The target was a DUF3846 domain-containing protein from the Bacillus cereus group, possibly a single domain of the full protein. Its binding site centred on an exposed strand, flanked by helices and loops that offered a mix of aromatic, aliphatic and charged side chains.

Target sequence: MNLQGVMTMSNQIQVITVATGEMPVLRPNWEYSHENMNKAVGGWLEAVRVSETVVLWINEEGQINDLPVNFFLLDSSENPINRIHGNVIFTGLDEAGSTVGLKPEDIELIERRFVNRAGFVHYK

Starting design, a 92-residue minibinder: MRVRVERDGNIITLEIFLPGGSIRFLVDEDRGEPIEVIRARSPEDAEAYFRFVEEHPELFAPFEGATAEEAERLLRENAERIVEEYRRFLAR

Predicted structure:
């Protein structure tokens, strides 16, 4: 990355990306920008609030395109409440509603909530 | 219409359309704890929705603990106010 590239980057944050059928990948210095989010998940976004501090970003059109389920969101009673299709990215959320990097406790929560590439993510 | 309601088994999706996308609440009919889902064209629009919801508990807290039927009624009755408050929020 040259000096100009550093000057043009707006915000590097810690995230987790999950490609369908793959293990989660921790990315400590992911560039949070409109362009990079669109590349990762698509033009129309769905942002699912997984906890008070964690947001899951998905491609809104993944359901329409009949893509394989990556995982299910479950409520506290283990009932499916949402199906997650396609590649996804987890980010943090601060008290003002802004996107921030994942903290260690957020990463631990995400790791506990994944079973495998066909697994379930517990909501709360 | 500013509001959409969809039912699929026990899950009720309550959706209010705002400039730039929508806010959805996925409600299990028997449990009443909604999942908040933001639909937006950009991450910036989604962040605006998150900030709006956080700054306006008077508009959104009543859905916590409401039955799906009550939440639907509340949403339909307050949709215009929510849209007006969001437009005001964006103008700040």
């Amino acid at each position: 990355m040259n000096l100009q590239g550093v000057m043009t980057m707006s915000n590097q944050i810690q995230v987790i990306t999950v490609a369908t059928g793959e293990m989660p990948v921790l990315r400590p210095n992911w560039e949070y920008s409109h362009e990079n989010m669109n590349k990762a998940v698509g033009g129309w976004l769905e942002a699912v609030r997984v906890s008070e501090t964690v947001v899951l970003w998905i491609n809104e059109e993944g359901q329409i395109n009949d893509l394989p389920v990556n995982f299910f969101l479950l409520d506290s009673s283990e009932n499916p409440i949402n199906r997650i299709h396609g590649n996804v990215i987890f980010t943090g959320l601060d008290e003002a509603g802004s996107t921030v990097g994942l903290k260690p406790e957020d990463i631990e929560l995400i790791e506990r909530r994944f079973v495998n590439r066909a697994g379930f993510v517990h909501y709360k | 219409m500013r509001v959409r309601v969809e039912r699929d088994g026990n899950i009720i999706t309550l959706e209010i359309f705002l400039p730039g996308g929508s806010i959805r609440f996925l409600v299990d009919e028997d449990r009443g704890e909604p999942i908040e889902v933001i639909r937006a064209r950009s991450p910036e629009d989604a962040e605006a929705y998150f900030r709006f919801v956080e700054e306006h508990p008077e508009l959104f807290a009543p859905f916590e603990g409401a039955t799906a039927e009550e939440a639907e009624r509340l949403l339909r009755e307050n949709a215009e106010r929510i849209v007006e408050e969001y437009r005001r929020f964006l103008a700040r």

The binder's fourth strand paired with the target's L45, A47 and R49 through backbone hydrogen bonds, and its first helix lay against the neighbouring surface. Each trial made one or two swaps in the best design so far, called the reference. All structures and binding outcomes here are a model's predictions, not measurements.

## Trial 1: I35T

With the swap I35T, predicted binding worsened. In the binder's fourth strand, I35 had rested against the target's I81 and Y123, while threonine reached only I81. Although new contacts formed nearby, a smaller, more polar side chain probably covered this hydrophobic patch less well.

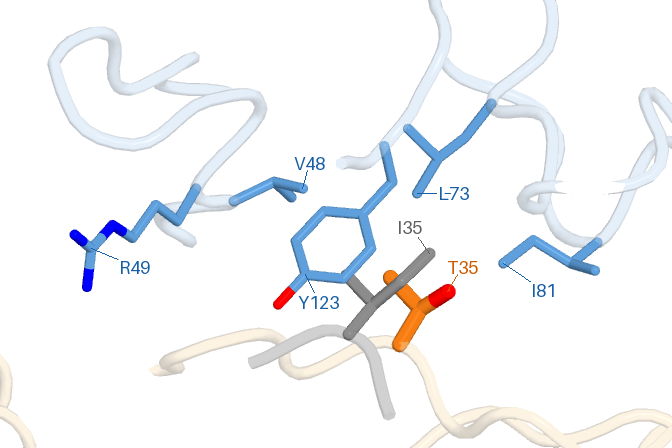
Binder swap I35T near the target's I81 and Y123, with the old side chain gray, the new one orange and target residues blue. Here and below, any dashes link polar atoms that lie close in one sampled model; a bond that most other predictions lack is treated as absent in the text.

## Trial 2: R92Q

With R92Q installed, the design was predicted to be an inferior binder. Neither side chain at the binder's last position made lasting contact with the target. Elsewhere, binder I11 lost touch with the target's I81, but the contacts offered no clear explanation.

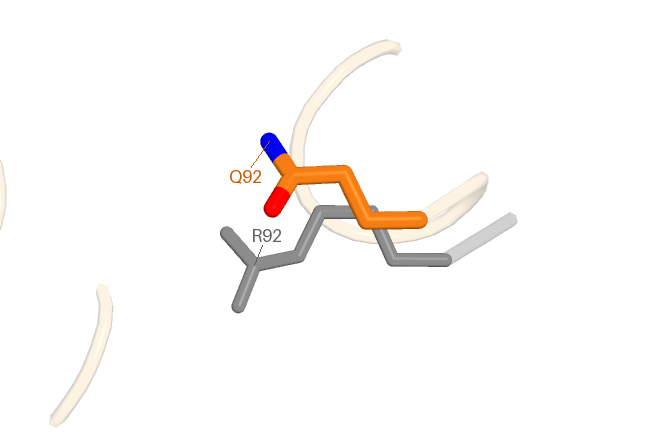
Binder swap R92Q, with no target residue close enough to draw.

## Trial 3: I35T and R51Y

Together, I35T and R51Y were expected to lower affinity sharply, and the model could no longer place the binder reliably. R51, in the binder's first helix, had leaned on the target's G97. I35T alone had done less harm, so tyrosine may have added to the damage, though it was never tried alone.

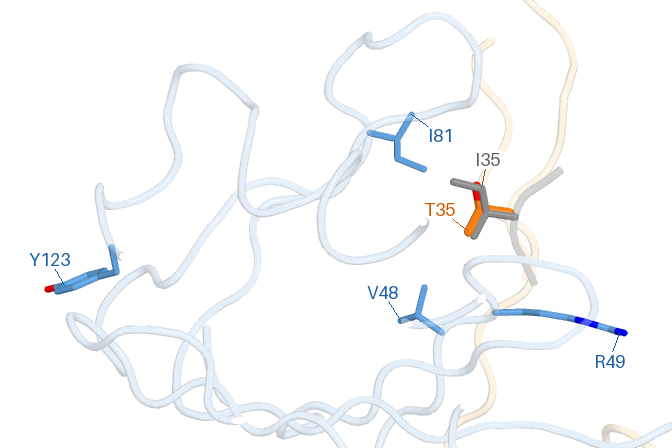
Binder swap I35T with the target's V48, R49, I81 and Y123.

## Trial 4: G21V

The binder was altered by G21V, and its modelled grip loosened greatly, leaving no dependable pose. G21 sat in a loop and only grazed the target's W44. Glycine allows backbone angles that valine resists, so the swap may have distorted the loop or crowded the tryptophan.

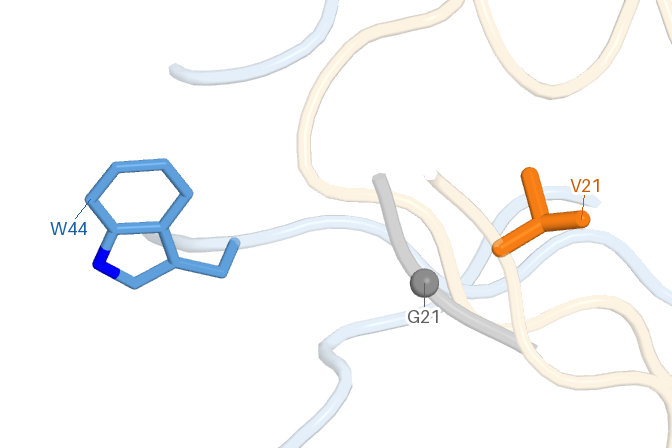
Binder swap G21V beside the target's W44.

## Trial 5: I35S and A46D

Carrying I35S and A46D, the binder fell far short of the reference in predicted binding, and its placement became uncertain. Serine removed most of the side chain that had met the target's I81 and Y123. Aspartate put a charge in the first helix, where alanine had touched the target's W57. Either could have spoiled a hydrophobic contact.

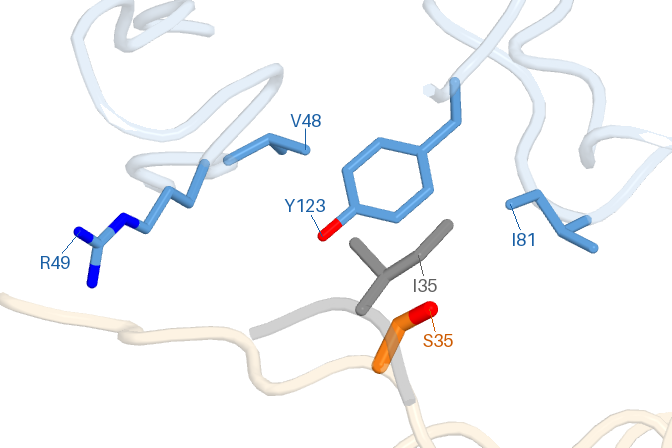
Binder swap I35S, laid onto the earlier design's pose, with the target's V48, R49, I81 and Y123.

## Trial 6: I38K and R51T

Set against the reference, the I38K and R51T variant was a much weaker binder in the prediction, with no trustworthy pose. Binder I38 had formed a backbone hydrogen bond with the target's A47, and lysine may have supported that strand less well. Threonine, a poor helix former, also shortened the side chain facing the target's G97. The two effects could not be separated.

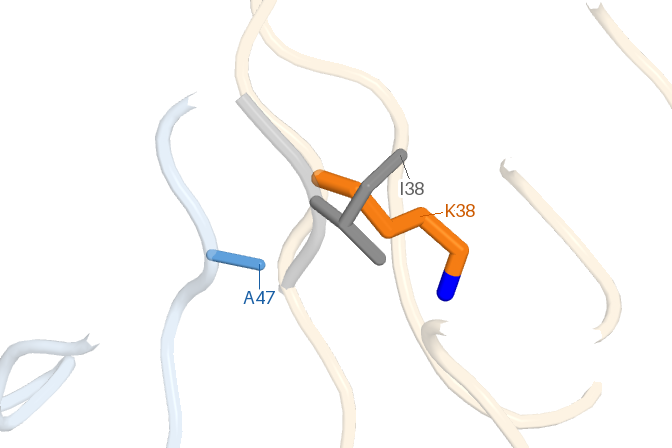
Binder swap I38K beside the target's A47.

## Trial 7: F50Y

Next came F50Y, and predicted binding worsened drastically. The model found no convincing complex. From the binder's first helix, F50 had nestled among the target's A47, R49, V55, L93 and G97. Tyrosine adds only a hydroxyl, which suggests that this largely nonpolar pocket lacked either room or a hydrogen-bonding partner for it.

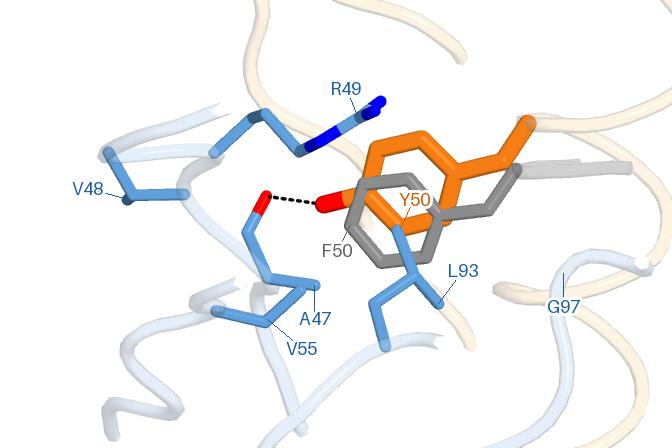
Binder swap F50Y among the target's A47, R49, V55, L93 and G97.

## Trial 8: F50L and E54R

With F50L and E54R installed, the design was predicted to be a far inferior binder and had no reliable pose. Leucine may have underfilled the phenylalanine's pocket. One helical turn along, arginine replaced a glutamate that had formed a salt bridge with the target's R49, inviting repulsion. Neither swap was tested separately.

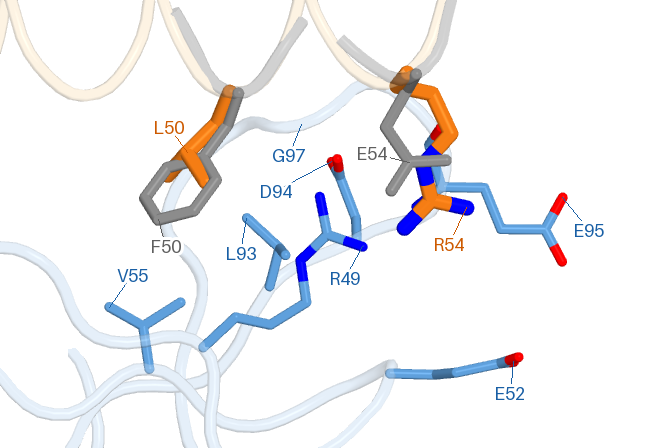
Binder swaps F50L and E54R near the target's R49, V55, L93 and G97.

## Trial 9: R41W

R41W in the binder was expected to lower affinity steeply, and the docking became uncertain. R41, in the loop after the fourth strand, had lain against the target's W44. Arginine can drape its flexible chain over an aromatic ring, whereas a rigid, bulky tryptophan perhaps could not fit there.

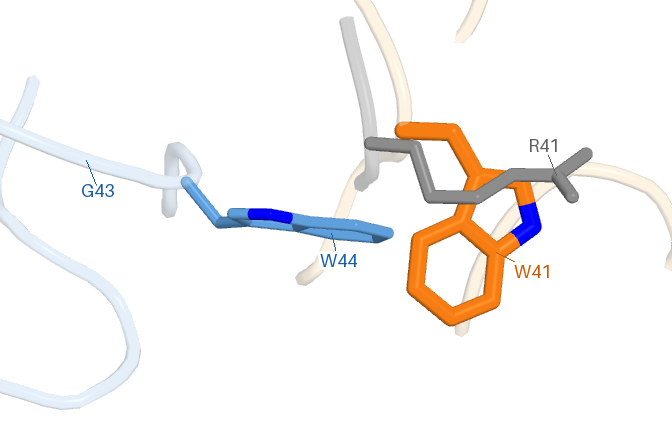
Binder swap R41W beside the target's G43 and W44.

## Trial 10: P43A

The binder was altered by P43A, and its modelled grip tightened greatly. At the start of the first helix, proline had touched the target's Y32, H34, M37, L45 and W57. Alanine kept only H34 and M37, but gained a backbone hydrogen bond to the target's N38. Binder E47 also picked up a hydrogen bond to the target's H34, and binder R39 settled against the target's W44.

Proline lacks the backbone NH that alanine supplies, so freeing that donor and removing the ring plausibly let the helix seat better. This variant became the reference.

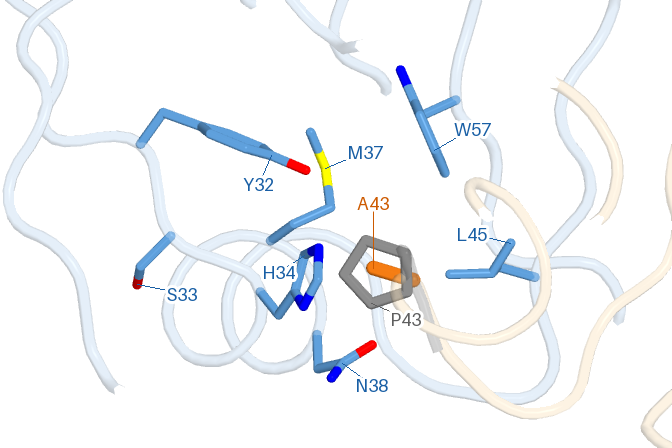
Binder swap P43A near the target's Y32, H34, M37, N38, L45 and W57.

## Trial 11: R31T and E54A

Carrying R31T and E54A, the binder outperformed the reference in predicted binding. Loop residue 31 gave up its salt bridge to the target's D75, which threonine merely brushed. Position 54 lost its salt bridge to the target's R49 and its contact with G97, but still touched A96. Binder I35 gained a contact with the target's H122.

Exposed salt bridges often contribute little, which may be why these could be spared. Neither swap could be credited alone, and both were carried into the new reference.

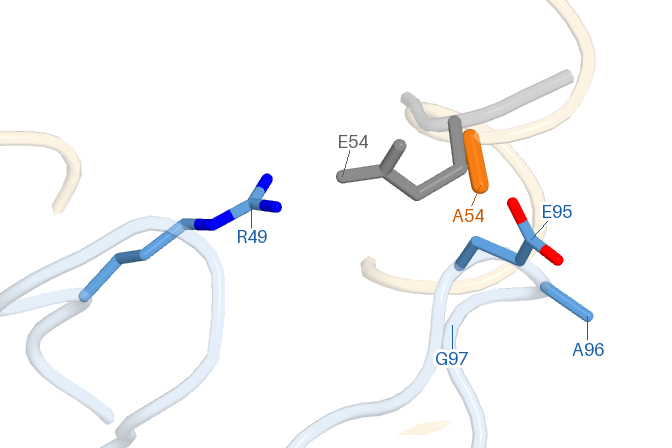
Binder swap E54A near the target's R49, E95, A96 and G97.

## Trial 12: A40G

Set against the reference, the A40G variant was predicted to be a much weaker binder. This fourth-strand position kept its backbone hydrogen bond to the target's L45. However, binder R39 shifted from the target's W44 to E46, and binder E47 stopped packing against the target's Y32. Glycine's flexibility may have unsettled the end of the strand.

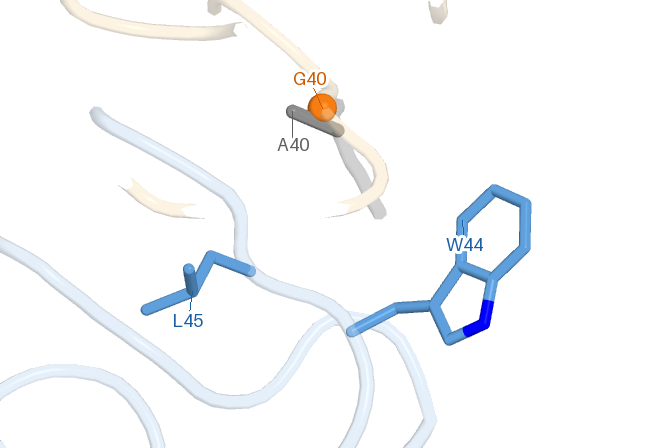
Binder swap A40G beside the target's W44 and L45.

## Trial 13: I35T and A40G

When I35T was paired with A40G, predicted binding worsened. Threonine kept the target's I81 but lost H122, and glycine hardly reached the target's L45. The drop was smaller than with A40G alone. A new salt bridge from binder R39 to the target's E46 may have compensated, as may binder A43 meeting the target's W57.

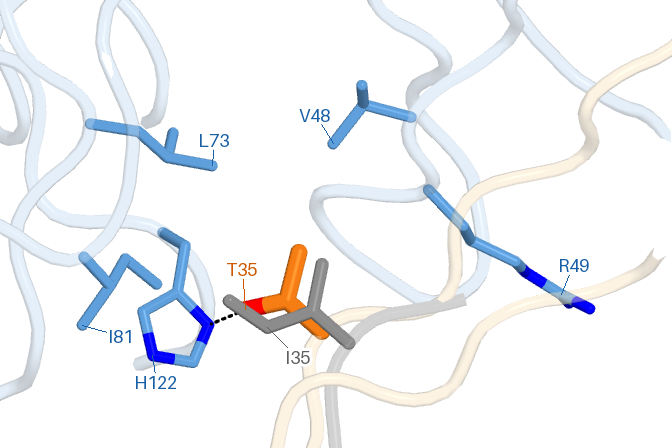
Binder swap I35T near the target's R49, L73, I81 and H122.

## Trial 14: I11V

With I11V installed, the design was predicted to be an equivalent binder. Shortening this second-strand side chain removed its contact with the target's I81, which apparently mattered little. The reference stayed unchanged.

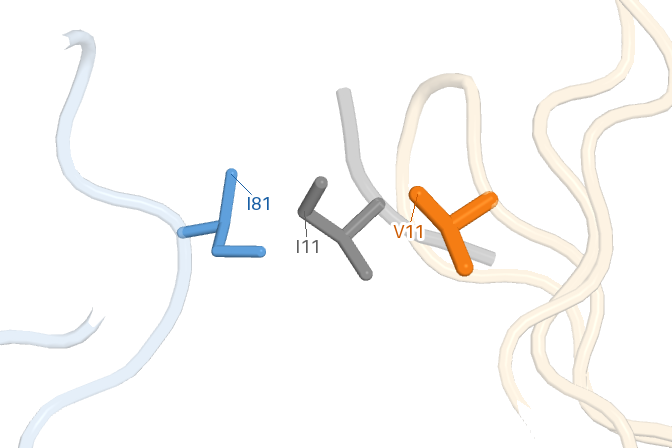
Binder swap I11V beside the target's I81.

## Trial 15: E36L and A46V

E36L and A46V together were expected to leave affinity about intact, and were not kept. In the fourth strand, leucine lost glutamate's salt bridge to the target's R49 but preserved the packing and backbone hydrogen bond. Valine at binder position 46 touched the target's L45 as well as W57, so there seemed to be room for a slightly larger nonpolar group.

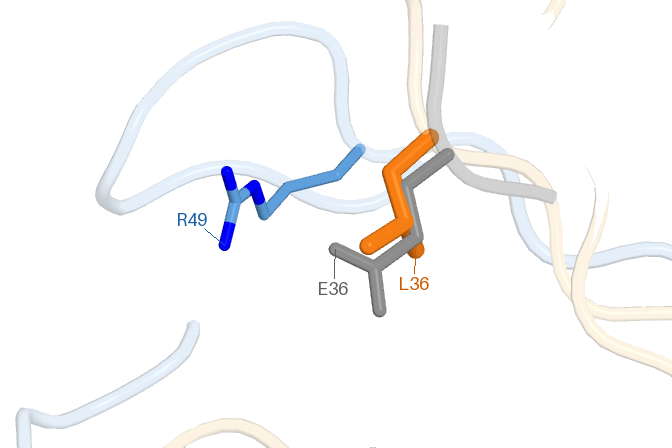
Binder swap E36L beside the target's R49.

## Trial 16: E36L

The binder was altered by E36L alone, and its modelled grip stayed about as it was, as did the reference. Again the salt bridge to the target's R49 vanished while packing and backbone pairing survived. The charge thus appeared dispensable, and A46V had probably not been masking a loss.

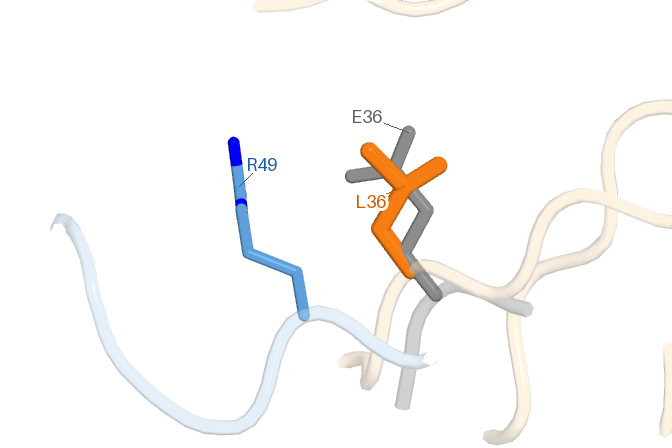
Binder swap E36L with the target's R49.

## Trial 17: R24Q and R51F

Carrying R24Q and R51F, the binder roughly matched the reference in predicted binding. Glutamine in the third strand gave up the salt bridge to the target's E46, and binder R39 formed one instead. Phenylalanine lay against the target's G97 and S98, so an aromatic ring could evidently fit at position 51 in this design. Neither swap was kept.

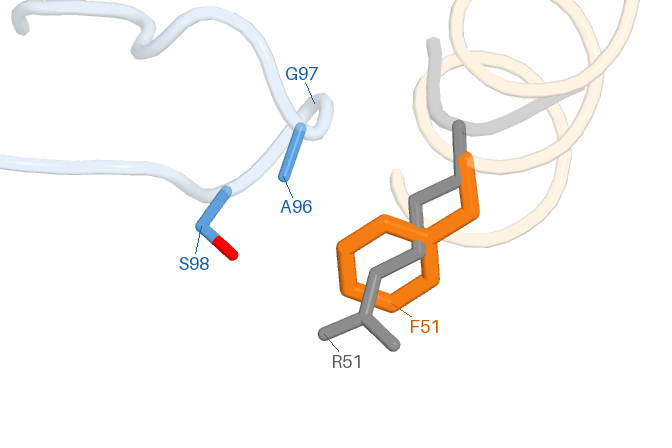
Binder swap R51F near the target's A96, G97 and S98.

## Trial 18: S42D

Set against the reference, the S42D variant was predicted to bind about equally, and was not adopted. Both side chains only skimmed the target's N38 and L45. Serine and aspartate both suit the position just before a helix, which may explain the tolerance.

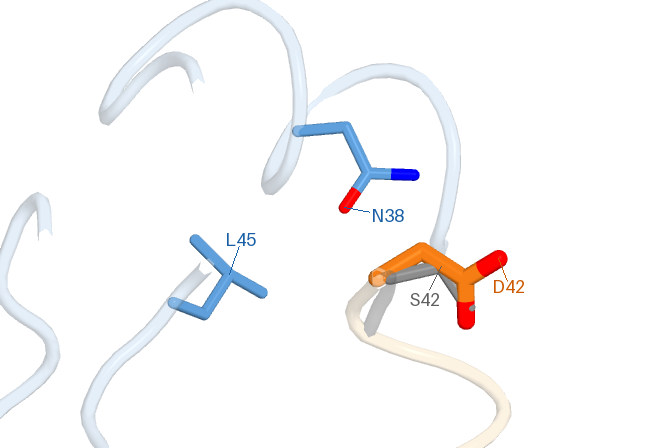
Binder swap S42D near the target's N38 and L45.

## Trial 19: R39V

With the swap R39V, predicted binding held, and the reference stood. Valine lost arginine's contact and salt bridge with the target's E60 but still packed against W44. A strand-friendly, nonpolar side chain seemed to be enough here.

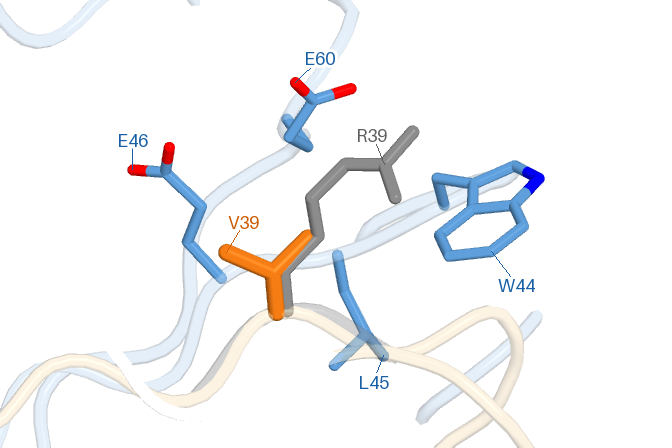
Binder swap R39V near the target's W44, L45, E46 and E60.

## The final design

The best design came from trial 11 and carried R31T, P43A and E54A. It was predicted to bind far better than the start, with a confidently modelled interface.

Final sequence: MRVRVERDGNIITLEIFLPGGSIRFLVDEDTGEPIEVIRARSAEDAEAYFRFVAEHPELFAPFEGATAEEAERLLRENAERIVEEYRRFLAR

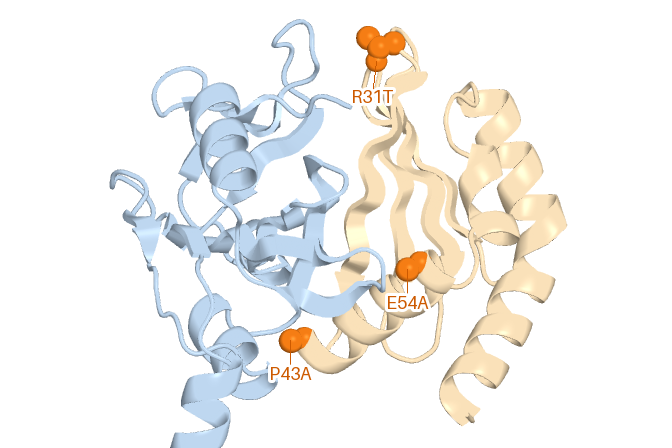
The final complex, with the target pale blue, the binder pale orange and side chains that differ from the start as orange spheres.

## What this target wants

The predictions favor a binder strand paired with the target's L45, A47 and R49, with alanine rather than glycine at binder position 40. They favor isoleucine over a small polar residue at 35, facing the target's I81. In the adjoining helix, they favor alanine over proline at 43, leaving the backbone free to bond with the target's N38. Binder position 50 appears to need phenylalanine for the pocket around the target's V55 and L93, while 46 accepts alanine or valine against the target's W57.

Near the target's W44, the predictions favor keeping binder G21 and R41, and argue against valine and tryptophan there, respectively. They also argue against tyrosine at 50. Binder swaps A46D, I38K and E54R remain suspect, though each appeared only with another swap. Salt bridges from binder positions 24, 31, 36, 39 and 54 each proved expendable in the variants tried, so the predictions favor backbone hydrogen bonds and well-fitted nonpolar side chains over charge pairing.